The target is sirohydrochlorin cobaltochelatase from Planctomycetota.

Target sequence: MPTALLLIAHGSRRPEANADLEFVATALRERGRYPIVRVSYLELAEPNIETGGAQCVGTGATDVILVPYFLSPGVHVAEDLTEARDTLGARFPGVRFVLAEPLGRHPLLVDVVEQRASESLGRR

Starting minibinder: SIESLRAQAAKLEAMIPAIWELISEIENSPNADDEESQEILSESRSVVREYRRKVRALRRQIRRLEAQ

Predicted starting complex, target first:
Amino acid sequence: MPTALLLIAHGSRRPEANADLEFVATALRERGRYPIVRVSYLELAEPNIETGGAQCVGTGATDVILVPYFLSPGVHVAEDLTEARDTLGARFPGVRFVLAEPLGRHPLLVDVVEQRASESLGRR
Amino acid sequence: SIESLRAQAAKLEAMIPAIWELISEIENSPNADDEESQEILSESRSVVREYRRKVRALRRQIRRLEAQ
Repeated sequence: MPTALLLIAHGSRRPEANADLEFVATALRERGRYPIVRVSYLELAEPNIETGGAQCVGTGATDVILVPYFLSPGVHVAEDLTEARDTLGARFPGVRFVLAEPLGRHPLLVDVVEQRASESLGRR
Repeated sequence: SIESLRAQAAKLEAMIPAIWELISEIENSPNADDEESQEILSESRSVVREYRRKVRALRRQIRRLEAQ
């Protein structure tokens, strides 16, 4: 059963900021665990979440995992993500849409913090 | 059960016009001619054919059970 990852960032008018999500998507496509990896944005960039989710369905997904690329979304963002999942589910009733946990308190992020700190000390 | 099969068929039937709506949105967009859009259109038409096939199979199964 083809499972898609739909990555979600906040979105920015600055292309450099949106390029971070494309970097992650490209790396996930190279790993090859998910046949469909697409990007989407909450605002300020295209595609929005509904369009990105529809594109996953249109390219063959029967399960779509919405993956928030946020450390800690606020209450309004969390509500928007839940609403987007439910809207997509109503539009495409034969597809399962699942909202994943945000990045938040993941142990690998602790490793990233330590590495960034170590890099700063080595710069001098 | 027949009720479960009917519910499943209705869900898949609803997918067909929803995907045609996506196809229409892409065809009417300013980006319709770019490579990514054409790839999605080609794949989406194939996905519609697959959903039609699944619905027909479920409808045949329902008719067989109703004849018992």

All structures and binding outcomes here are computed predictions, with no measured affinities behind them.

## Round 1: Y51→M

The binder's Y51, on helix 2, only grazed target residues T62 and V95. With Y51→M, predicted binding was much weaker. Methionine kept no steady contact with the target. The rigid tyrosine ring may have supported this edge of the interface, though such light contacts hardly explain so large a drop.

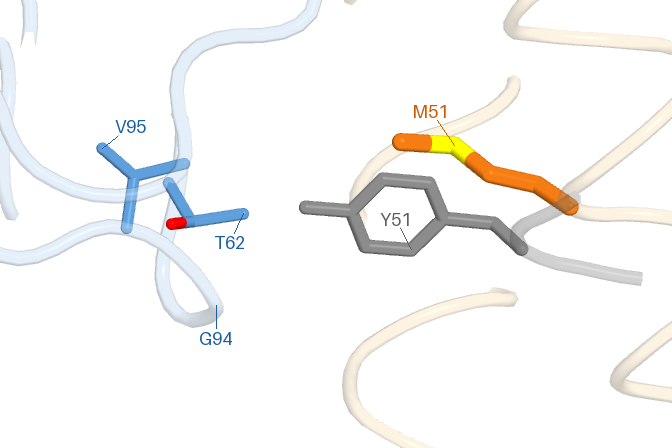
Y51→M near target T62, G94 and V95, with the old side chain gray, the new one orange and target residues blue. These views use one predicted model apiece and draw its polar contacts as dashes; some don't hold up in repeat predictions, and the text doesn't count them.

## Round 2: K11→E/A14→P

On the binder's helix 1, K11 brushed the target's P93 and G94, and A14 rested against P93. The pair K11→E/A14→P scored far below the baseline, and the binder could not be placed with confidence. Proline lacks the backbone NH that a helix needs, making it a plausible culprit, but the charge reversal could also have contributed.

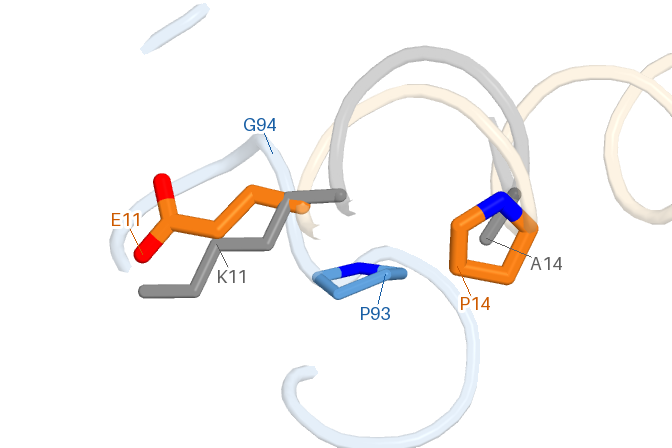
K11→E/A14→P laid onto the earlier pose, beside target P93 and G94.

## Round 3: I19→V/E21→F

Binder I19 packed against target V57, while E21 lay just within reach of target R91. Together, I19→V/E21→F were predicted to be severely damaging, leaving no reliable binding pose. Valine may have been too short to meet V57, and phenylalanine removed a negative charge near an arginine. Their effects could not be separated.

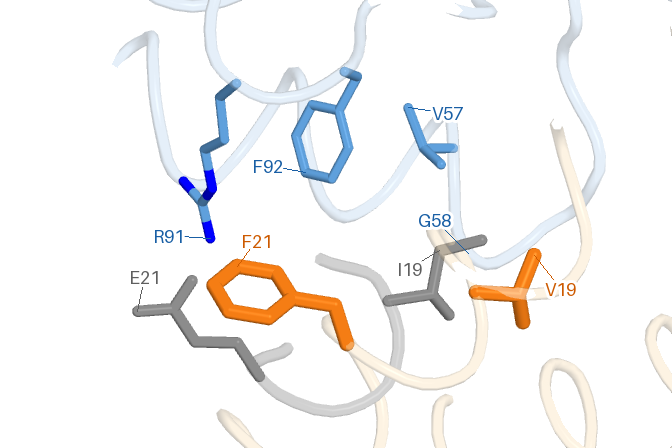
I19→V/E21→F with target V57, G58, R91 and F92.

## Round 4: E21→H

E21→H changed that same glutamate, at the fringe of target R91, on its own. Predicted binding was essentially unchanged, and the baseline was kept. Histidine touched R91 just as lightly, suggesting that this position did not need a negative charge.

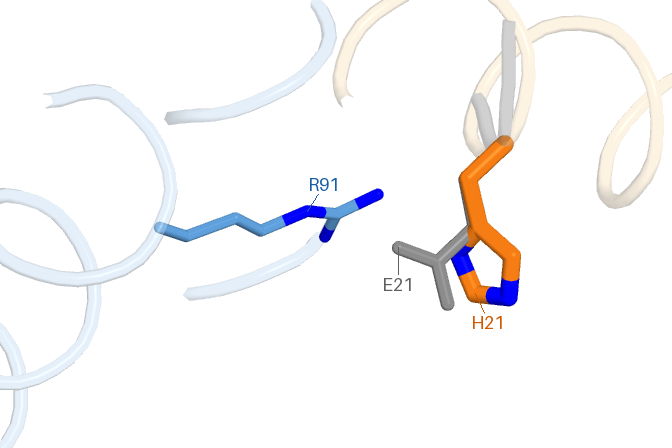
E21→H next to target R91.

## Round 5: M15→K/S44→E

Binder M15 lay against the target loop of F92, P93, G94 and V95. On helix 2, S44 packed against target G58 and hydrogen-bonded to its backbone, including through its own main chain. M15→K/S44→E scored far below the baseline, with no dependable pose. Lysine would put a charge on a nonpolar patch, and glutamate could crowd a close backbone approach, so either might have been responsible.

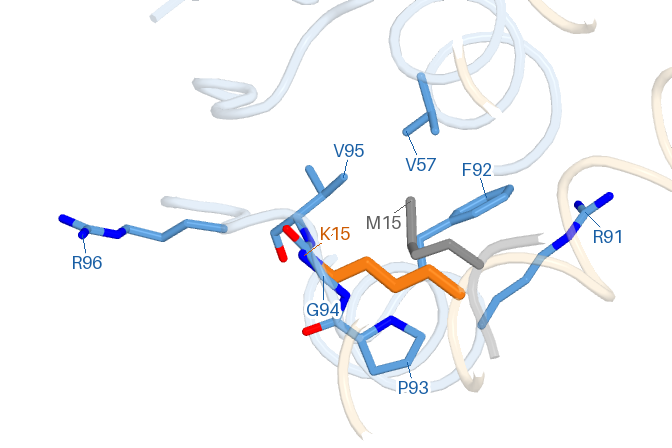
M15→K laid onto the earlier pose, with target V57 and R91 through R96.

## Round 6: K11→F/L22→R

Binder K11 skimmed target P93 and G94, and L22, further along helix 1, packed against target A54. K11→F/L22→R was predicted to be tolerated, without displacing the baseline. The binder adopted a different pose, however, with F11 against target P35 and R22 touching target G60 and hydrogen-bonding to its backbone. The result therefore said little about how either residue would suit the original arrangement.

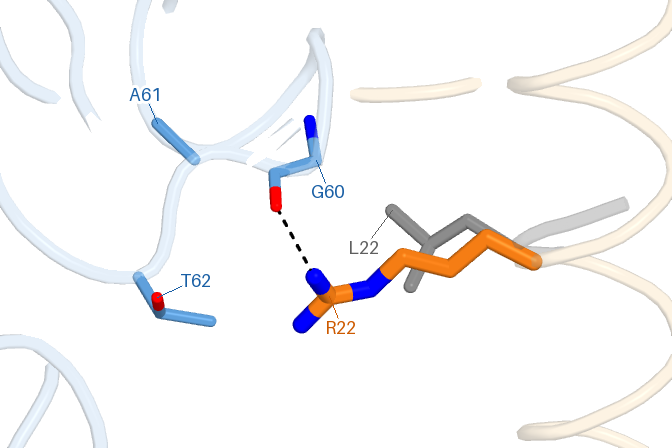
L22→R near target G60, A61 and T62, with the old binder laid onto the new pose.

## Round 7: L12→F/E25→A

Both positions were on helix 1, where L12 had no lasting target contact and E25 formed a salt bridge with target R91. Predicted binding became much weaker with L12→F/E25→A. Neither new residue engaged the target. Losing the salt bridge was the most visible explanation, although the larger phenylalanine might also have disturbed the binder's own packing.

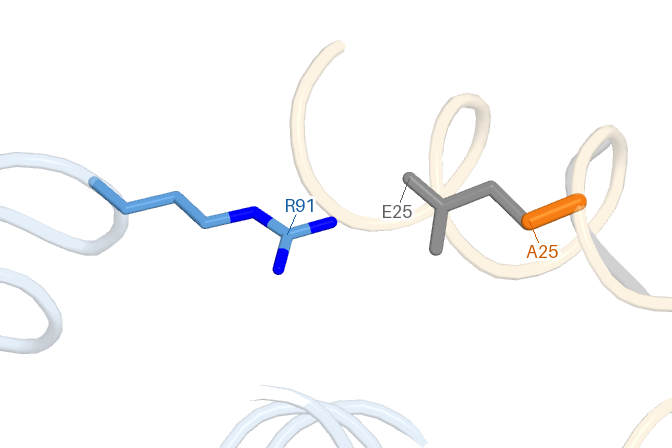
E25→A opposite target R91.

## Round 8: M15→E

M15→E replaced only the methionine that covered the target's F92 to V95 loop. It was predicted to be highly damaging, and no convincing pose emerged. A carboxylate is costly to strip of water, and these nonpolar residues offered little in return. This suggested that position 15 needed a hydrophobic side chain, in keeping with the lysine variant in round 5.

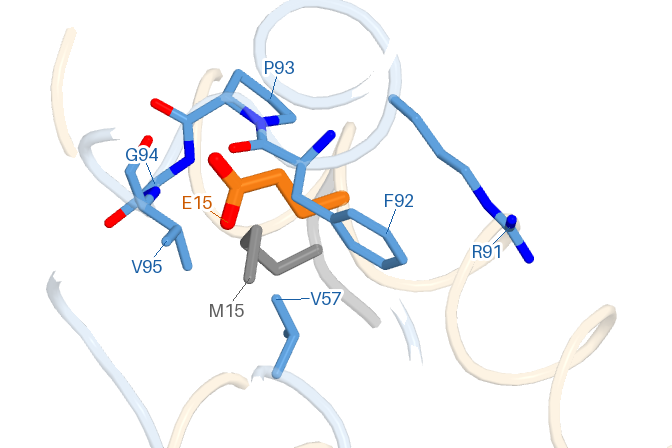
M15→E laid onto the earlier pose, with target V57 and R91 through V95.

## Round 9: L22→W

L22→W put a large aromatic ring where leucine had met target A54. The variant scored level with the baseline and was not kept. Tryptophan spread across A54, Q55 and G58, and the binder shifted. Its Q8 and K11 reached target M1, and K11 also met T62, while A14 left P93 and M15 lost F92 and G94. The gains and losses appeared to cancel.

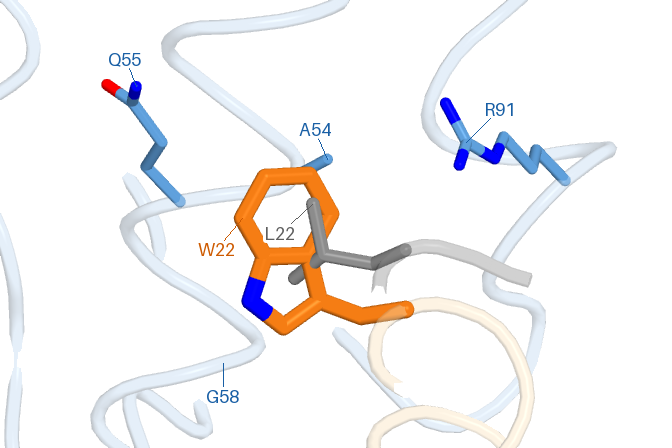
L22→W with target A54, Q55, G58 and R91.

## Round 10: Q8→R

Q8, early in the binder's helix 1, made no steady contact with the target. With Q8→R, predicted binding was stronger, and this became the baseline. Arginine made no steady contact either, so the interface did not explain the gain. An effect on helix stability or overall charge was possible.

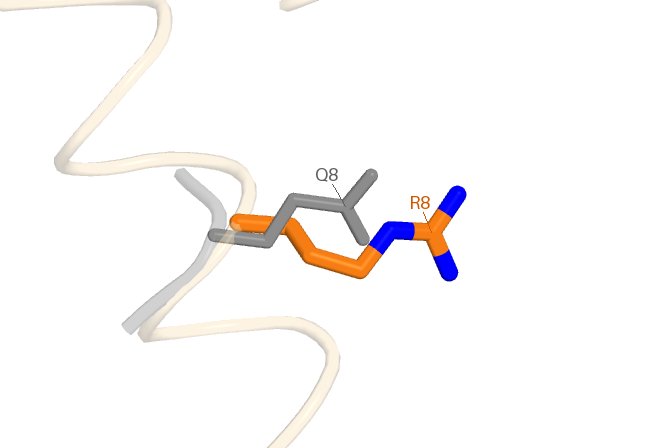
Q8→R, with no target residue close enough to be drawn.

## Round 11: K11→Q

In the new baseline, binder K11 packed against target P93. The substitution K11→Q scored below that baseline. Glutamine still lay against P93, so no lost contact accounted for the decline. Lysine's positive charge or longer aliphatic stem may have suited this pose better.

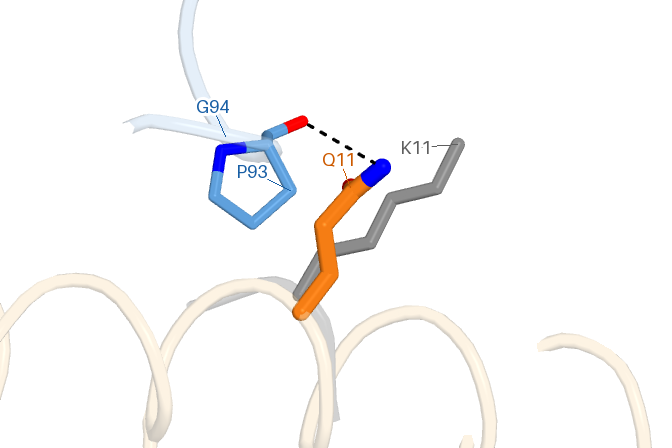
K11→Q beside target P93 and G94.

## Round 12: D33→E/V47→T

D33 sat in a binder loop with no persistent target contact, and V47, on helix 2, lightly touched the target from V57 to G60. D33→E/V47→T was predicted to be advantageous, and both substitutions joined Q8→R in the baseline.

E33 still did not engage the target, but T47 hydrogen-bonded to the backbone of G58. Threonine is about the size of valine, so it could add a hydroxyl without crowding the site. That bond was a likely contributor, although neither substitution was tested alone.

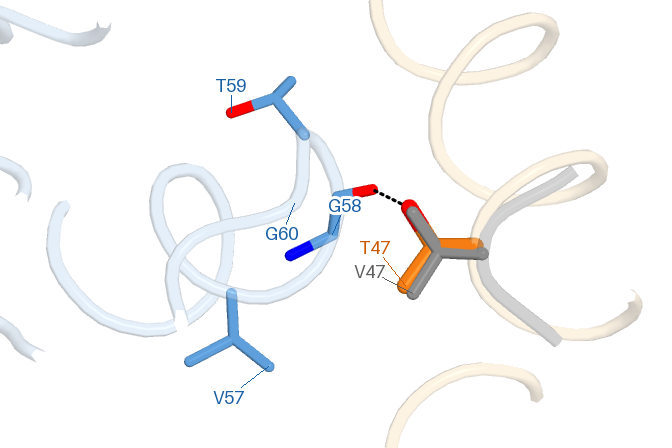
V47→T with target V57, G58, T59 and G60.

## Round 13: K11→Y

K11→Y introduced an aromatic ring in place of the lysine resting on target P93. Predicted binding was far weaker, and the binder's placement became uncertain. The ring may have fitted poorly beside this loop. Phenylalanine had been tolerated here in round 6, but only alongside L22→R and in a different pose.

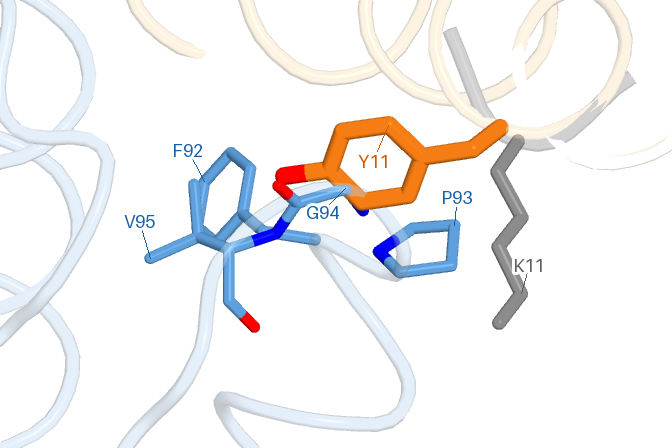
K11→Y laid onto the earlier pose, with target F92 through V95.

## Round 14: I40→L/Y51→W

On helix 2, I40 packed against target R38, Q55 and T59, while Y51 had glancing contacts with A61, T62, G94 and V95. I40→L/Y51→W scored well below the baseline, a large loss. L40 retained only Q55, and W51 settled against G60. On helix 1, K11 and A14 lost P93, and M15 lost F92. Reshaping helix 2 apparently loosened the other helix's hold, though the blame could not be assigned to one substitution.

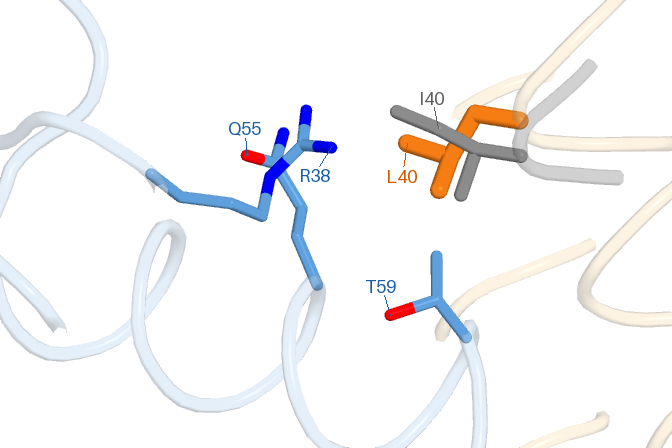
I40→L with target R38, Q55 and T59.

## Round 15: M15→K/E36→L

Binder M15 covered the target's F92 to V95 loop, and E36, on helix 2, formed a salt bridge with target R38. The combination M15→K/E36→L was predicted to be very damaging and gave no trustworthy pose. Leucine could not preserve the salt bridge, but every variant with a charge at position 15 had fared this badly, so the separate value of E36 remained unknown.

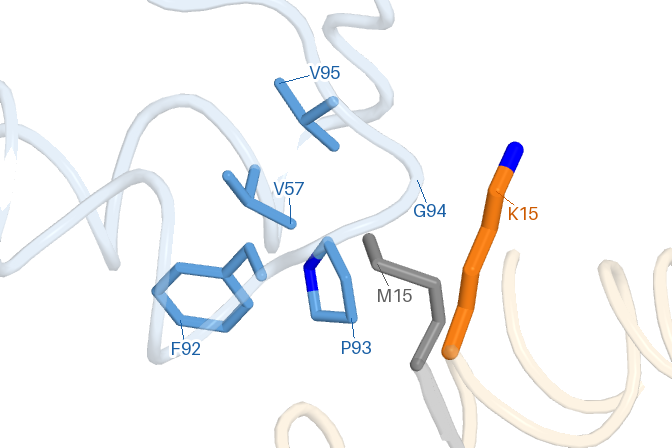
M15→K with target V57 and F92 through V95.

## Round 16: L22→I

Binder L22 now packed against target A54 and Q55. Predicted binding was weaker with its isomer, in L22→I. Isoleucine touched A54, V57, G58 and F92, and the pose shifted. Binder R8 and K11 reached target M1, and K11 met T62, but K11 and A14 left P93 and M15 left F92. Tryptophan had caused a similar shift without a net penalty, so perhaps the smaller, beta-branched isoleucine compensated less well for the lost loop contacts.

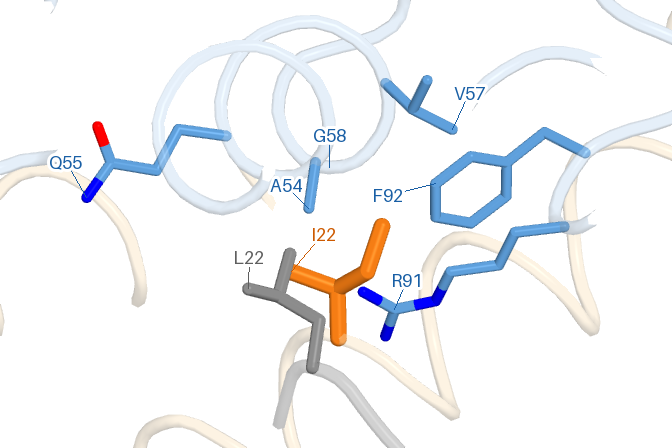
L22→I with target A54, Q55, V57, G58, R91 and F92.

## Round 17: I40→V/E43→Q

Binder I40 spanned target R38, Q55 and T59, and E43, a helical turn away, also leaned on T59. I40→V/E43→Q left predicted binding about the same and was not carried forward. Both new residues packed against T59, although valine no longer reached R38 or Q55. Those extra contacts and the charge at position 43 seemed dispensable, at least in this combination.

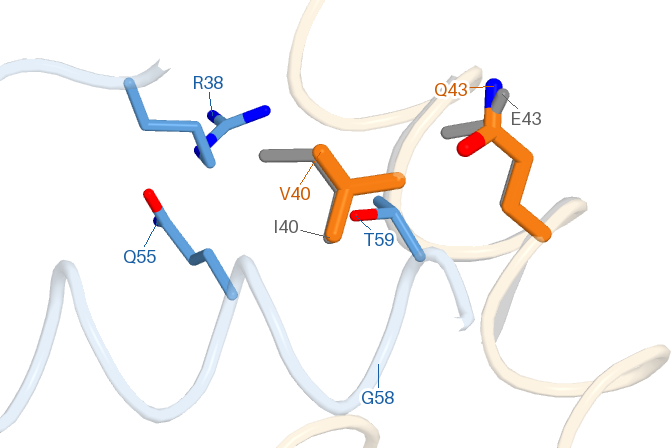
I40→V/E43→Q with target R38, Q55, G58 and T59.

## Round 18: E43→D

E43→D shortened the acidic side chain lying against target T59. It was predicted to be tolerated, and the baseline stood. Aspartate kept the T59 contact, while binder I40 lost its own and S44 lost a hydrogen bond to the G58 backbone. The remaining contacts were apparently enough to absorb these changes.

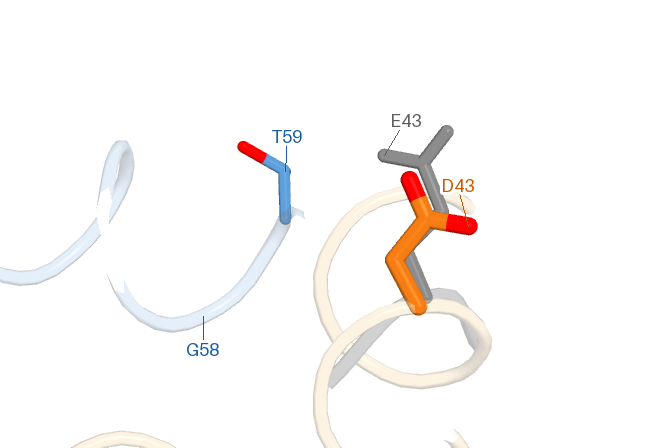
E43→D beside target G58 and T59.

## What the predictions favor

The best design came from round 12 and carried Q8→R/D33→E/V47→T. It scored far above the starting binder, with a confidently modelled interface.

Final sequence: SIESLRARAAKLEAMIPAIWELISEIENSPNAEDEESQEILSESRSTVREYRRKVRALRRQIRRLEAQ

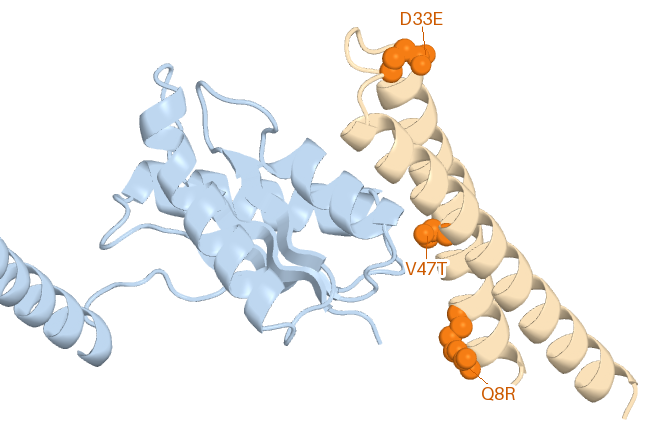
The final complex, with the target pale blue, the binder pale orange and side chains that differ from the start as orange spheres.

On binder helix 1, the predictions favor nonpolar contact with the target's F92 to V95 loop, centered on M15 and flanked by the small A14 and A18. I19 and L22 extended this surface to target V57, A54 and Q55. Lysine was the preferred residue at position 11, beside target P93. Both E21 and E25 formed salt bridges with target R91 in the final model, though histidine had been tolerated at 21.

On helix 2, the predictions favor small hydroxyl-bearing residues, S44 and T47, at the backbone of target G58, along with E36 opposite target R38 and tyrosine at 51. Positions 40 and 43, near target T59, allowed some conservative changes. R8 was also favored, despite having no steady target contact.

The clearest things to avoid are a charge at position 15, glutamine or tyrosine at 11, isoleucine at 22 and methionine at 51. Proline at 14, a bulky residue at 44 and the loss of either E25 or E36 also warrant caution, although each was tested only alongside another substitution.